Interviewer: This site poses a mixed chemical problem. Much of it is greasy, with leucines, valines and methionines that need covering, yet acidic and basic side chains sit around that surface, and some backbone is open to hydrogen bonds. The target is the DUF3227 domain-containing protein from Candidatus Bathyarchaeota archaeon, possibly only one domain of it. The binder is an 80-residue minibinder.
Target sequence: MINAVEKGEGWNAFFVEVVDETLKQILKEDGAKVIYEFLENHSCLKLEEISDKPEVFSASLEMLMASAARVIEQMILKKLYSELGLKFEEKKGCGFPDYIKELRKSAVDKE
Starting binder sequence: NKKEEEKEIIRKLLRLIAFLEPRLEGGDDDFDDDDIKFIFDFVDEAEDKANDVKDPKKKKIIRKLLDRLHKILDEIVKKQ

Structure prediction before any mutation:
């Protein structure tokens, strides 16, 4: 996992796996499927593309889930940071895309 | 229209589940009696509307989300 993430090509698989696990934990399989269908139908965002467009993912999730999107995003972030051996700390003025950018940079810099 | 209403039911169920599920793991704040009553009233309304949904795919999704929500609510009430 970490070696594949460090090469950049595995980042997407890692990110998608964490998102999928988080959504299924909260909503089970059928609920996660509704979210994936919304992302594709309303935002033209396929699951395999979400790591490249975290701002679109976050905005789309907020359209569907309203304030519950923040709950889901924080769960995703805590798991992403934990899997990389990092501690998630909220920073003033940072949104979901900012944290994803930070994580991707951290994964590359460990090479 | 009925299609938009069905989508709205699904969206509200998803949102409620996402708000409630994390509280099972570390619920520091209890729901007050008004919050619990509002949630159960909404569930009752969703059950009634689910019986009128004709699209079998949406009806199945609504039923599964309601089953998930009932399980979560059951556990929240037991903890309080």
């Amino acid at each position: 996992m970490i070696n594949a993430v460090e090469k950049g090509e595995g980042w997407n698989a890692f990110f998608v796996e964490v998102v999928d696990e988080t959504l299924k934990q909260i909503l089970k399989e059928d609920g996660a499927k509704v979210i994936y269908e919304f992302l594709e139908n309303h935002s033209c965002l396929k699951l395999e593309e979400i790591s490249d467009k975290p701002e679109v993912f976050s905005a789309s999730l907020e359209m569907l889930m309203a304030s519950a999107a923040r709950v889901i995003e924080q769960m995703i972030l805590k798991k992403l940071y934990s899997e990389l051996g990092l501690k998630f700390e909220e920073k003033k003025g940072c949104g979901f895309p900012d944290y994803i950018k930070e994580l991707r940079k951290s994964a590359v810099d460990k090479e | 229209n009925k299609k938009e209403e069905e989508k709205e039911i699904i969206r509200k169920l998803l949102r409620l589940i996402a708000f409630l599920e994390p509280r099972l793991e570390g619920g520091d704040d209890d729901f007050d009696d008004d919050d619990i009553k509002f949630i159960f009233d909404f569930v009752d309304e969703a059950e009634d509307k689910a019986n009128d949904v004709k699209d079998p795919k949406k009806k199945k999704i609504i039923r599964k989300l309601l089953d998930r929500l009932h399980k979560i609510l059951d556990e929240i009430v037991k903890k309080q």
What holds the starting complex together?

Designer: Only a model can say so far. The structures are predicted, and each mutation's effect comes from comparing computed interface scores, not from an experiment, so real binding is unknown. In the model, binder helix 1 lays L14 against target L27, G31, V34 and M65, and I17 against I26 and L27. Binder R15 hydrogen-bonds to the backbone of target L64. From helix 3, binder R68 reaches the backbone of target Q25 and I26, while K57 forms a salt bridge with target E37.

Interviewer: The first step is F19L+K64N. F19 is on helix 1 and K64 on helix 3. What happens?

Designer: The pair is predicted to stabilize the complex, so both mutations enter the working design. F19 packs against target S67, A68 and V71; L19 keeps only A68. K64 merely rests on target D30, whereas N64 hydrogen-bonds to it. That polar pairing may help, but the step can't divide the credit.

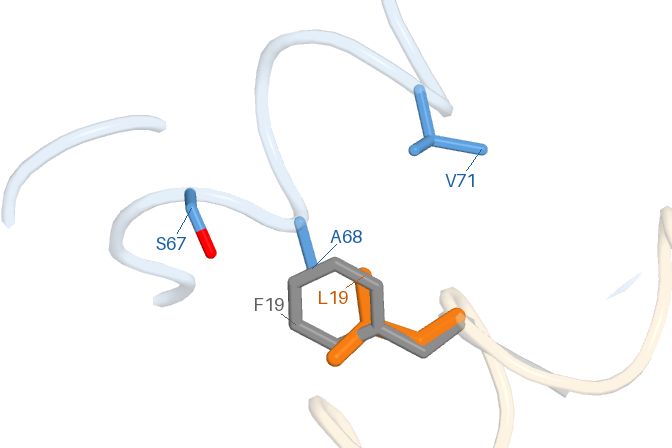
F19L beside target residues S67, A68 and V71, with the old side chain in gray, the new one in orange and the target in blue. Here and below, any dashes link polar atoms that lie close in one sampled model; the text counts only contacts that most of the models share.

Interviewer: Next, three helix 1 mutations together: I10K+R11M+P22I.

Designer: A large predicted loss, so the working design stays as it is. I10 packs on target V34, and K10 has no steady partner. M11 still touches L64, as R11 does, and I22 keeps P22's contacts with V71 and M75. My inference is that a charged lysine is a poor replacement for a greasy side chain facing valine, though the other two mutations may share the blame.

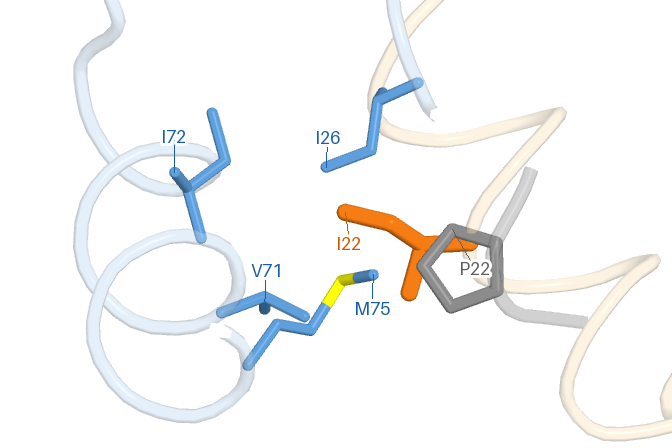
P22I near target residues I26, V71, I72 and M75.

Interviewer: Then I10P+L14V on helix 1, with R68I on helix 3.

Designer: This is predicted to destabilize the complex strongly, and none of it is kept. P10 still meets target V34. V14 holds L27, G31 and V34 but swaps M65 for I35. I68 packs on K28 and loses R68's hydrogen bonds to the backbone of Q25 and I26. An oily side chain can't make those bonds, and proline tends to disturb a helix; either could contribute.

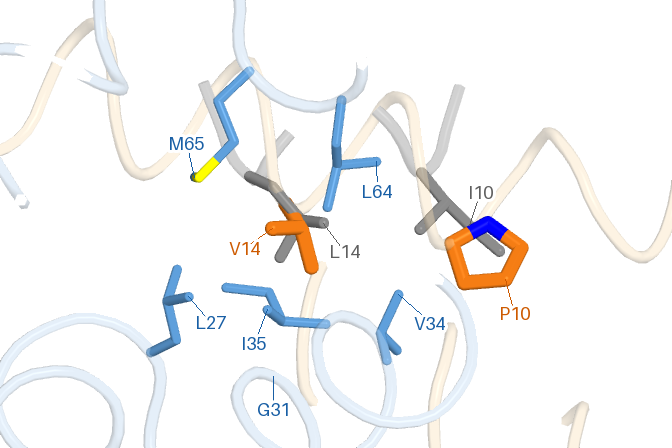
I10P and L14V near target residues L27, G31, V34, I35, L64 and M65.

Interviewer: A18I+P22M puts two larger or longer side chains on helix 1. How does it fare?

Designer: Badly: the predicted loss is large, and the working design is unchanged. A18 sits against target I72, and P22 against V71 and M75. The model can't place the mutated pair with confidence, so there are no new contacts to read. Extra bulk beside I72 may not fit, but that is a guess.

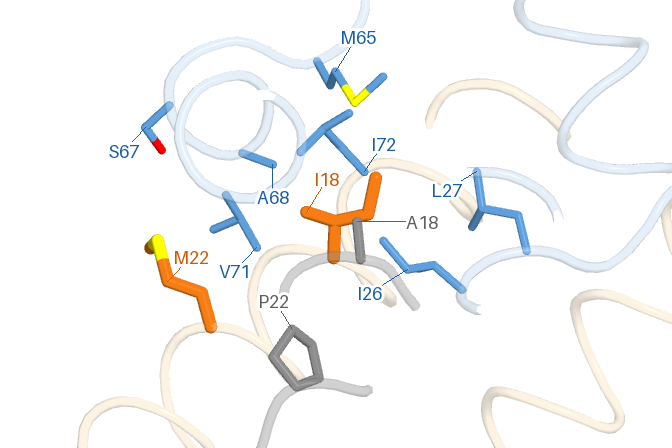
A18I and P22M near target residues I26, L27, M65, S67, A68, V71 and I72.

Interviewer: Now a single mutation, R11L, in the middle of helix 1.

Designer: On its own it brings a large predicted loss, and R11 stays. Both R11 and L11 pack on target L64, so that contact doesn't explain the result. Binder I61, over on helix 3, does lose its contact with V34. What plainly disappears at position 11 is a positive charge, which may matter here.

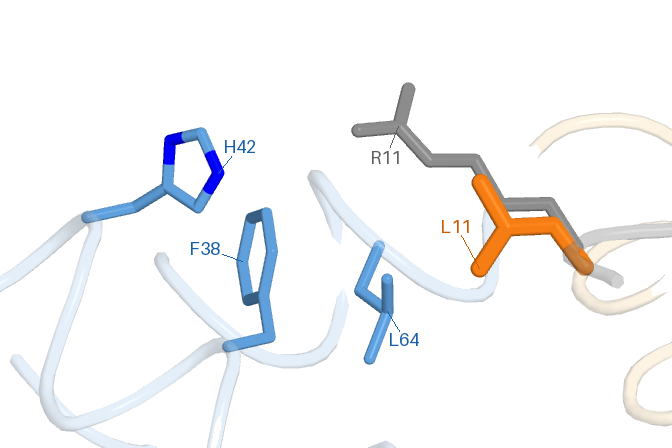
R11L near target residues F38, H42 and L64.

Interviewer: R11F+R68D changes one arginine on each contacting helix.

Designer: The complex is predicted to be less stable, so both arginines remain. F11 gains target F38 while keeping L64. D68, however, only grazes L27 and K28, and the hydrogen bonds from R68 to the Q25 and I26 backbone are gone. Aspartate is much shorter than arginine, which may be why it doesn't reach them. The two effects aren't separated.

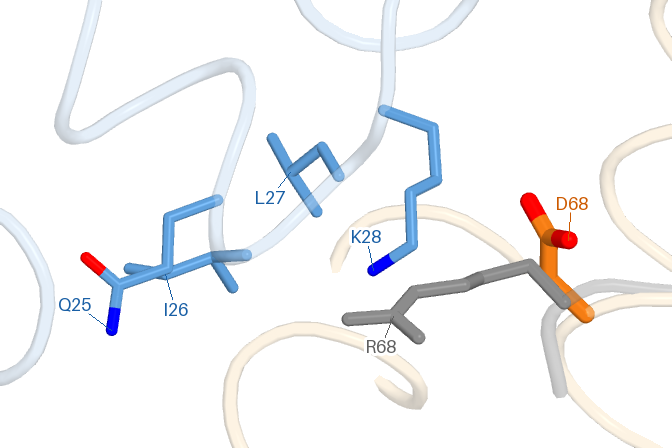
R68D near target residues Q25, I26, L27 and K28.

Interviewer: A18E+L19D+R68K comes next, with two acids on helix 1 and a lysine on helix 3.

Designer: Another predicted loss, and the working design carries on without them. E18 trades A18's contact with target I72 for M75 and a salt bridge to K78. D19 loses L19's contact with A68, and K68 keeps a hydrogen bond to the backbone of Q25 but not I26. The binder also settles in a different pose. Placing acids where small or greasy side chains sat probably costs more than one salt bridge returns.

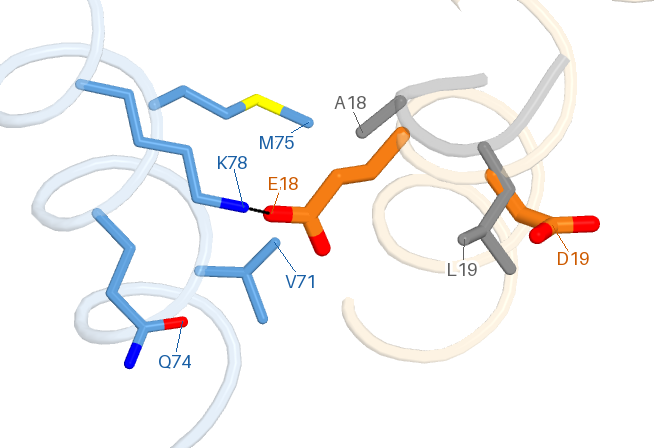
A18E and L19D near target residues V71, Q74, M75 and K78, with the old binder laid onto the new pose.

Interviewer: What about R11H+L65Q, on helices 1 and 3?

Designer: It is predicted to destabilize the complex and is not adopted. H11 still packs on target L64. Q65 turns L65's faint touch on L27 and G31 into hydrogen bonds with the L27 backbone and D30. Even so, the pose shifts and binder R15 loses A66. Perhaps the new polar contacts don't repay that shift; the contacts alone don't settle it.

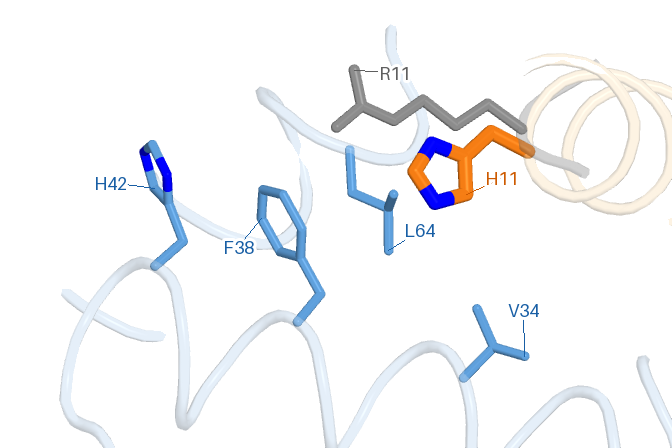
R11H near target residues V34, F38, H42 and L64.

Interviewer: K57P is a single mutation on helix 3.

Designer: A predicted loss, so K57 stays. In the working design K57 only lightly touches target E37, and P57 has no steady contact there. Binder E25 picks up a hydrogen bond to Q25, without rescuing the result. Proline removes the positive charge facing E37 and is a poor fit inside a helix.

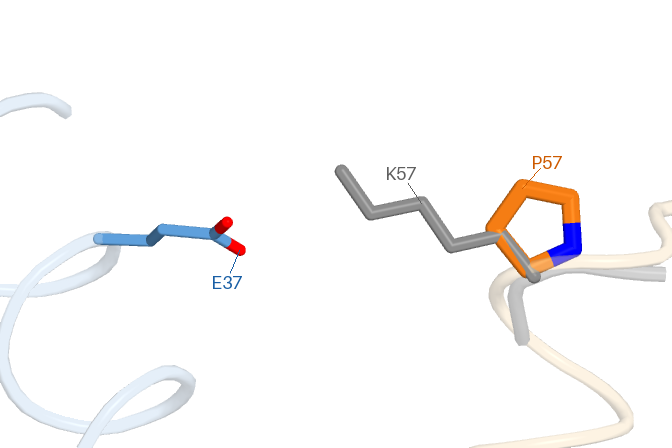
K57P near target residue E37.

Interviewer: R15Q+R68F replaces both arginines that reach target backbone.

Designer: The predicted loss is large, and both arginines are retained. R15 hydrogen-bonds to the backbone of target L64 and packs on M65 and A66; Q15 only brushes S67 and A68. F68 packs on I26 but makes no hydrogen bond. The pose changes too. Losing both polar anchors at once is a likely cause, though their shares are unknown.

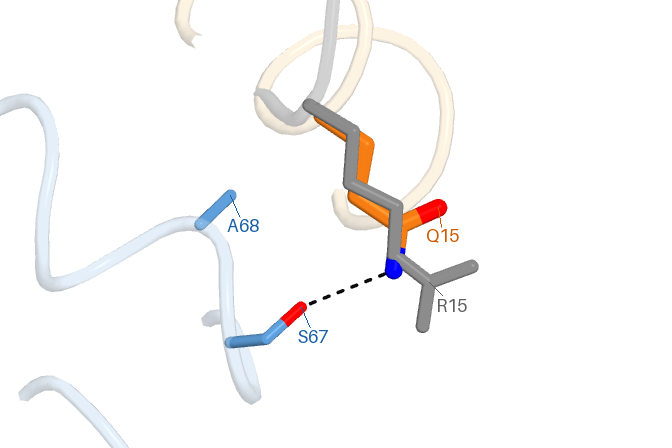
R15Q near target residues S67 and A68, with the old binder laid onto the new pose.

Interviewer: G26N is at the end of helix 1, away from the target.

Designer: It is predicted to stabilize the complex, and N26 joins the working design. Neither G26 nor N26 has a steady target contact, though binder P22 gains one with I26. Asparagine is less flexible than glycine, so it may steady the binder itself, but the contacts don't show that.

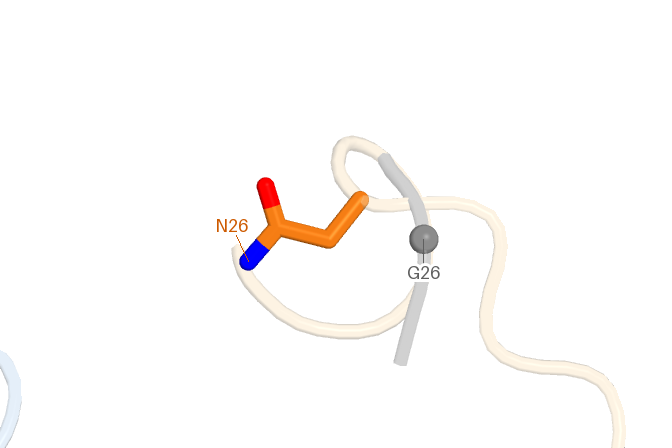
G26N, with no target residue close enough to be drawn.

Interviewer: And the same exchange one residue along, G27N, in the loop?

Designer: Here there is a predicted loss, so G27 stays beside N26. Position 27 touches nothing on the target before or after. Binder P22 loses I26, and K57 moves out of its unfavorable closeness to target K33. Glycine's flexibility may suit this loop, but the contacts don't explain the result.

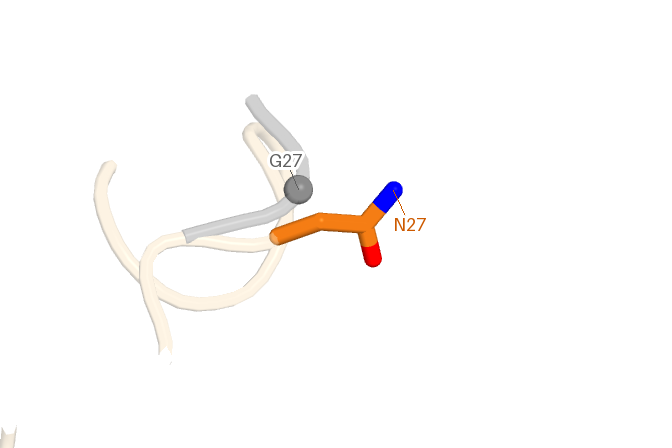
G27N, with no target residue close enough to be drawn.

Interviewer: R11N+L14T makes two helix 1 positions smaller and polar.

Designer: A large predicted loss; the working design keeps R11 and L14. N11 leaves target L64 for a hydrogen bond to S67. T14 abandons L27, G31, V34 and M65 and lands on A68 and V71 in a different pose. Threonine is smaller and more polar than leucine, so it probably covers this greasy patch poorly.

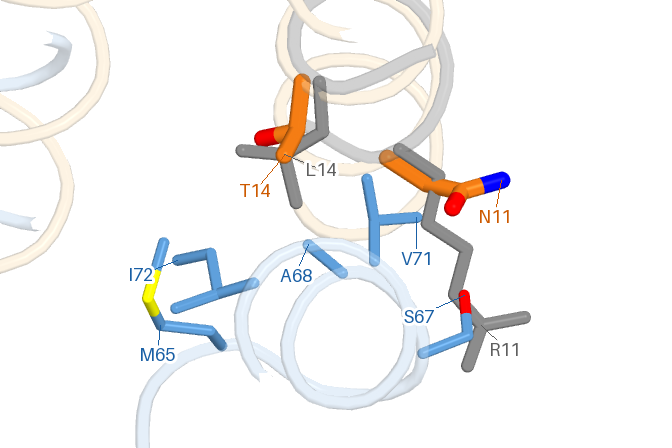
R11N and L14T near target residues M65, S67, A68, V71 and I72, with the old binder laid onto the new pose.

Interviewer: R68Q tests helix 3 alone.

Designer: It leaves predicted stability essentially unchanged, so R68 is kept. Q68 still hydrogen-bonds to the backbone of target I26 and packs on K28, but drops the bond to Q25. Binder I17 loses I26, while E25 gains Q25. A neutral polar side chain seems able to do much of arginine's work, without its charge near K28.

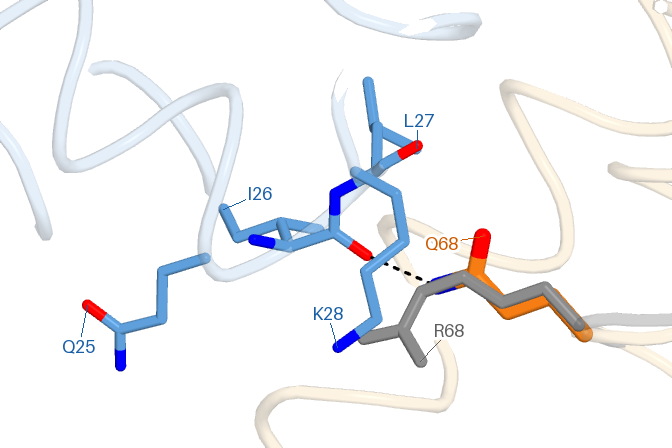
R68Q near target residues Q25, I26, L27 and K28.

Interviewer: Then R11L+L19R+E21M, all on helix 1.

Designer: It is predicted to destabilize the complex strongly, and nothing carries forward. L11 still packs on target L64, and M21 on I26 as E21 does. R19 gives up A68 for a hydrogen bond to S67. R11L is already costly alone, so it may account for much of this; the other two can't be judged separately.

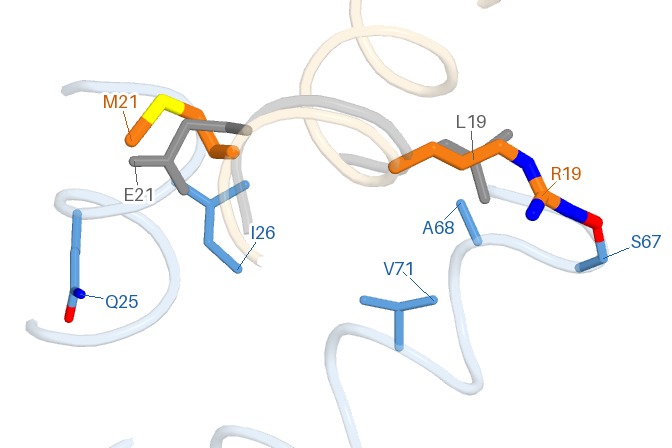
L19R and E21M near target residues Q25, I26, S67, A68 and V71.

Interviewer: K7W+R11K on helix 1, with I61T on helix 3?

Designer: A predicted gain, and all three mutations enter the working design. K7 has no steady partner, while W7 packs on target V34, F38 and L64. K11 keeps the contact with L64, and T61 only skims V34, where I61 packs. The large aromatic tryptophan plausibly covers greasy surface left open before, though the step doesn't isolate it.

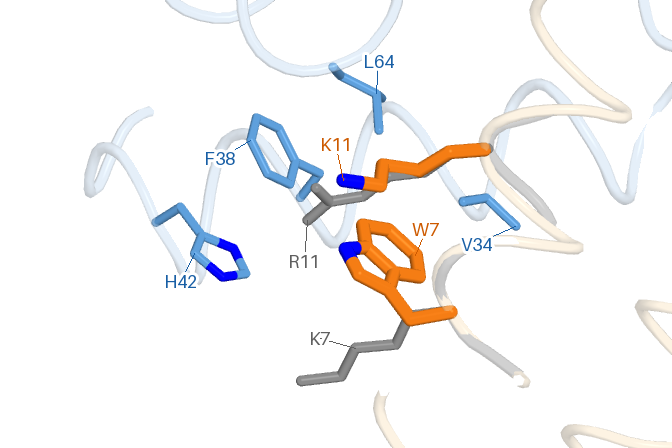
K7W and R11K near target residues V34, F38, H42 and L64.

Interviewer: Where does that leave the design?

Designer: That is the last step, and this working design is the best overall. It carries K7W, R11K, F19L, G26N, I61T and K64N, together a large predicted gain over the start.
Final binder sequence: NKKEEEWEIIKKLLRLIALLEPRLENGDDDFDDDDIKFIFDFVDEAEDKANDVKDPKKKKTIRNLLDRLHKILDEIVKKQ

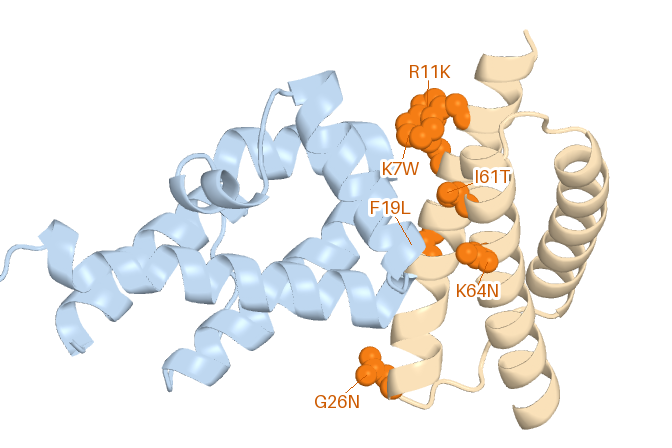
The whole final complex, with the target in pale blue, the binder in pale orange and the side chains that differ from the start as orange spheres.

Interviewer: So what does this target want from a binder?

Designer: The predictions favor a greasy stripe on helix 1. I10 and L14 cover V34 and its neighbors, I17 covers I26 and L27, and W7 extends the stripe to F38 and L64. Polar or smaller replacements at 10 and 14 appear only in losing combinations. A18 and P22 are best left alone: the larger or charged side chains tried there all come in losing groups. At 19, leucine sits in a winning pair, while aspartate and arginine sit in losing sets.

Position 11 favors a long, positively charged side chain. Leucine fails there alone, and lysine is accepted within a winning trio. Around the stripe, R15 should keep its reach to the L64 backbone, though its replacement was tried only alongside R68F. Position 68 wants a side chain that can hydrogen-bond to the backbone near I26; glutamine matches arginine, while isoleucine, phenylalanine and aspartate appear only in losing combinations. N64 suits D30, with its credit shared. K57 should stay, and proline should be kept out of the contacting helices. Finally, asparagine is favored at 26 but not at 27, a reminder that positions off the interface also count, even when contacts can't say why.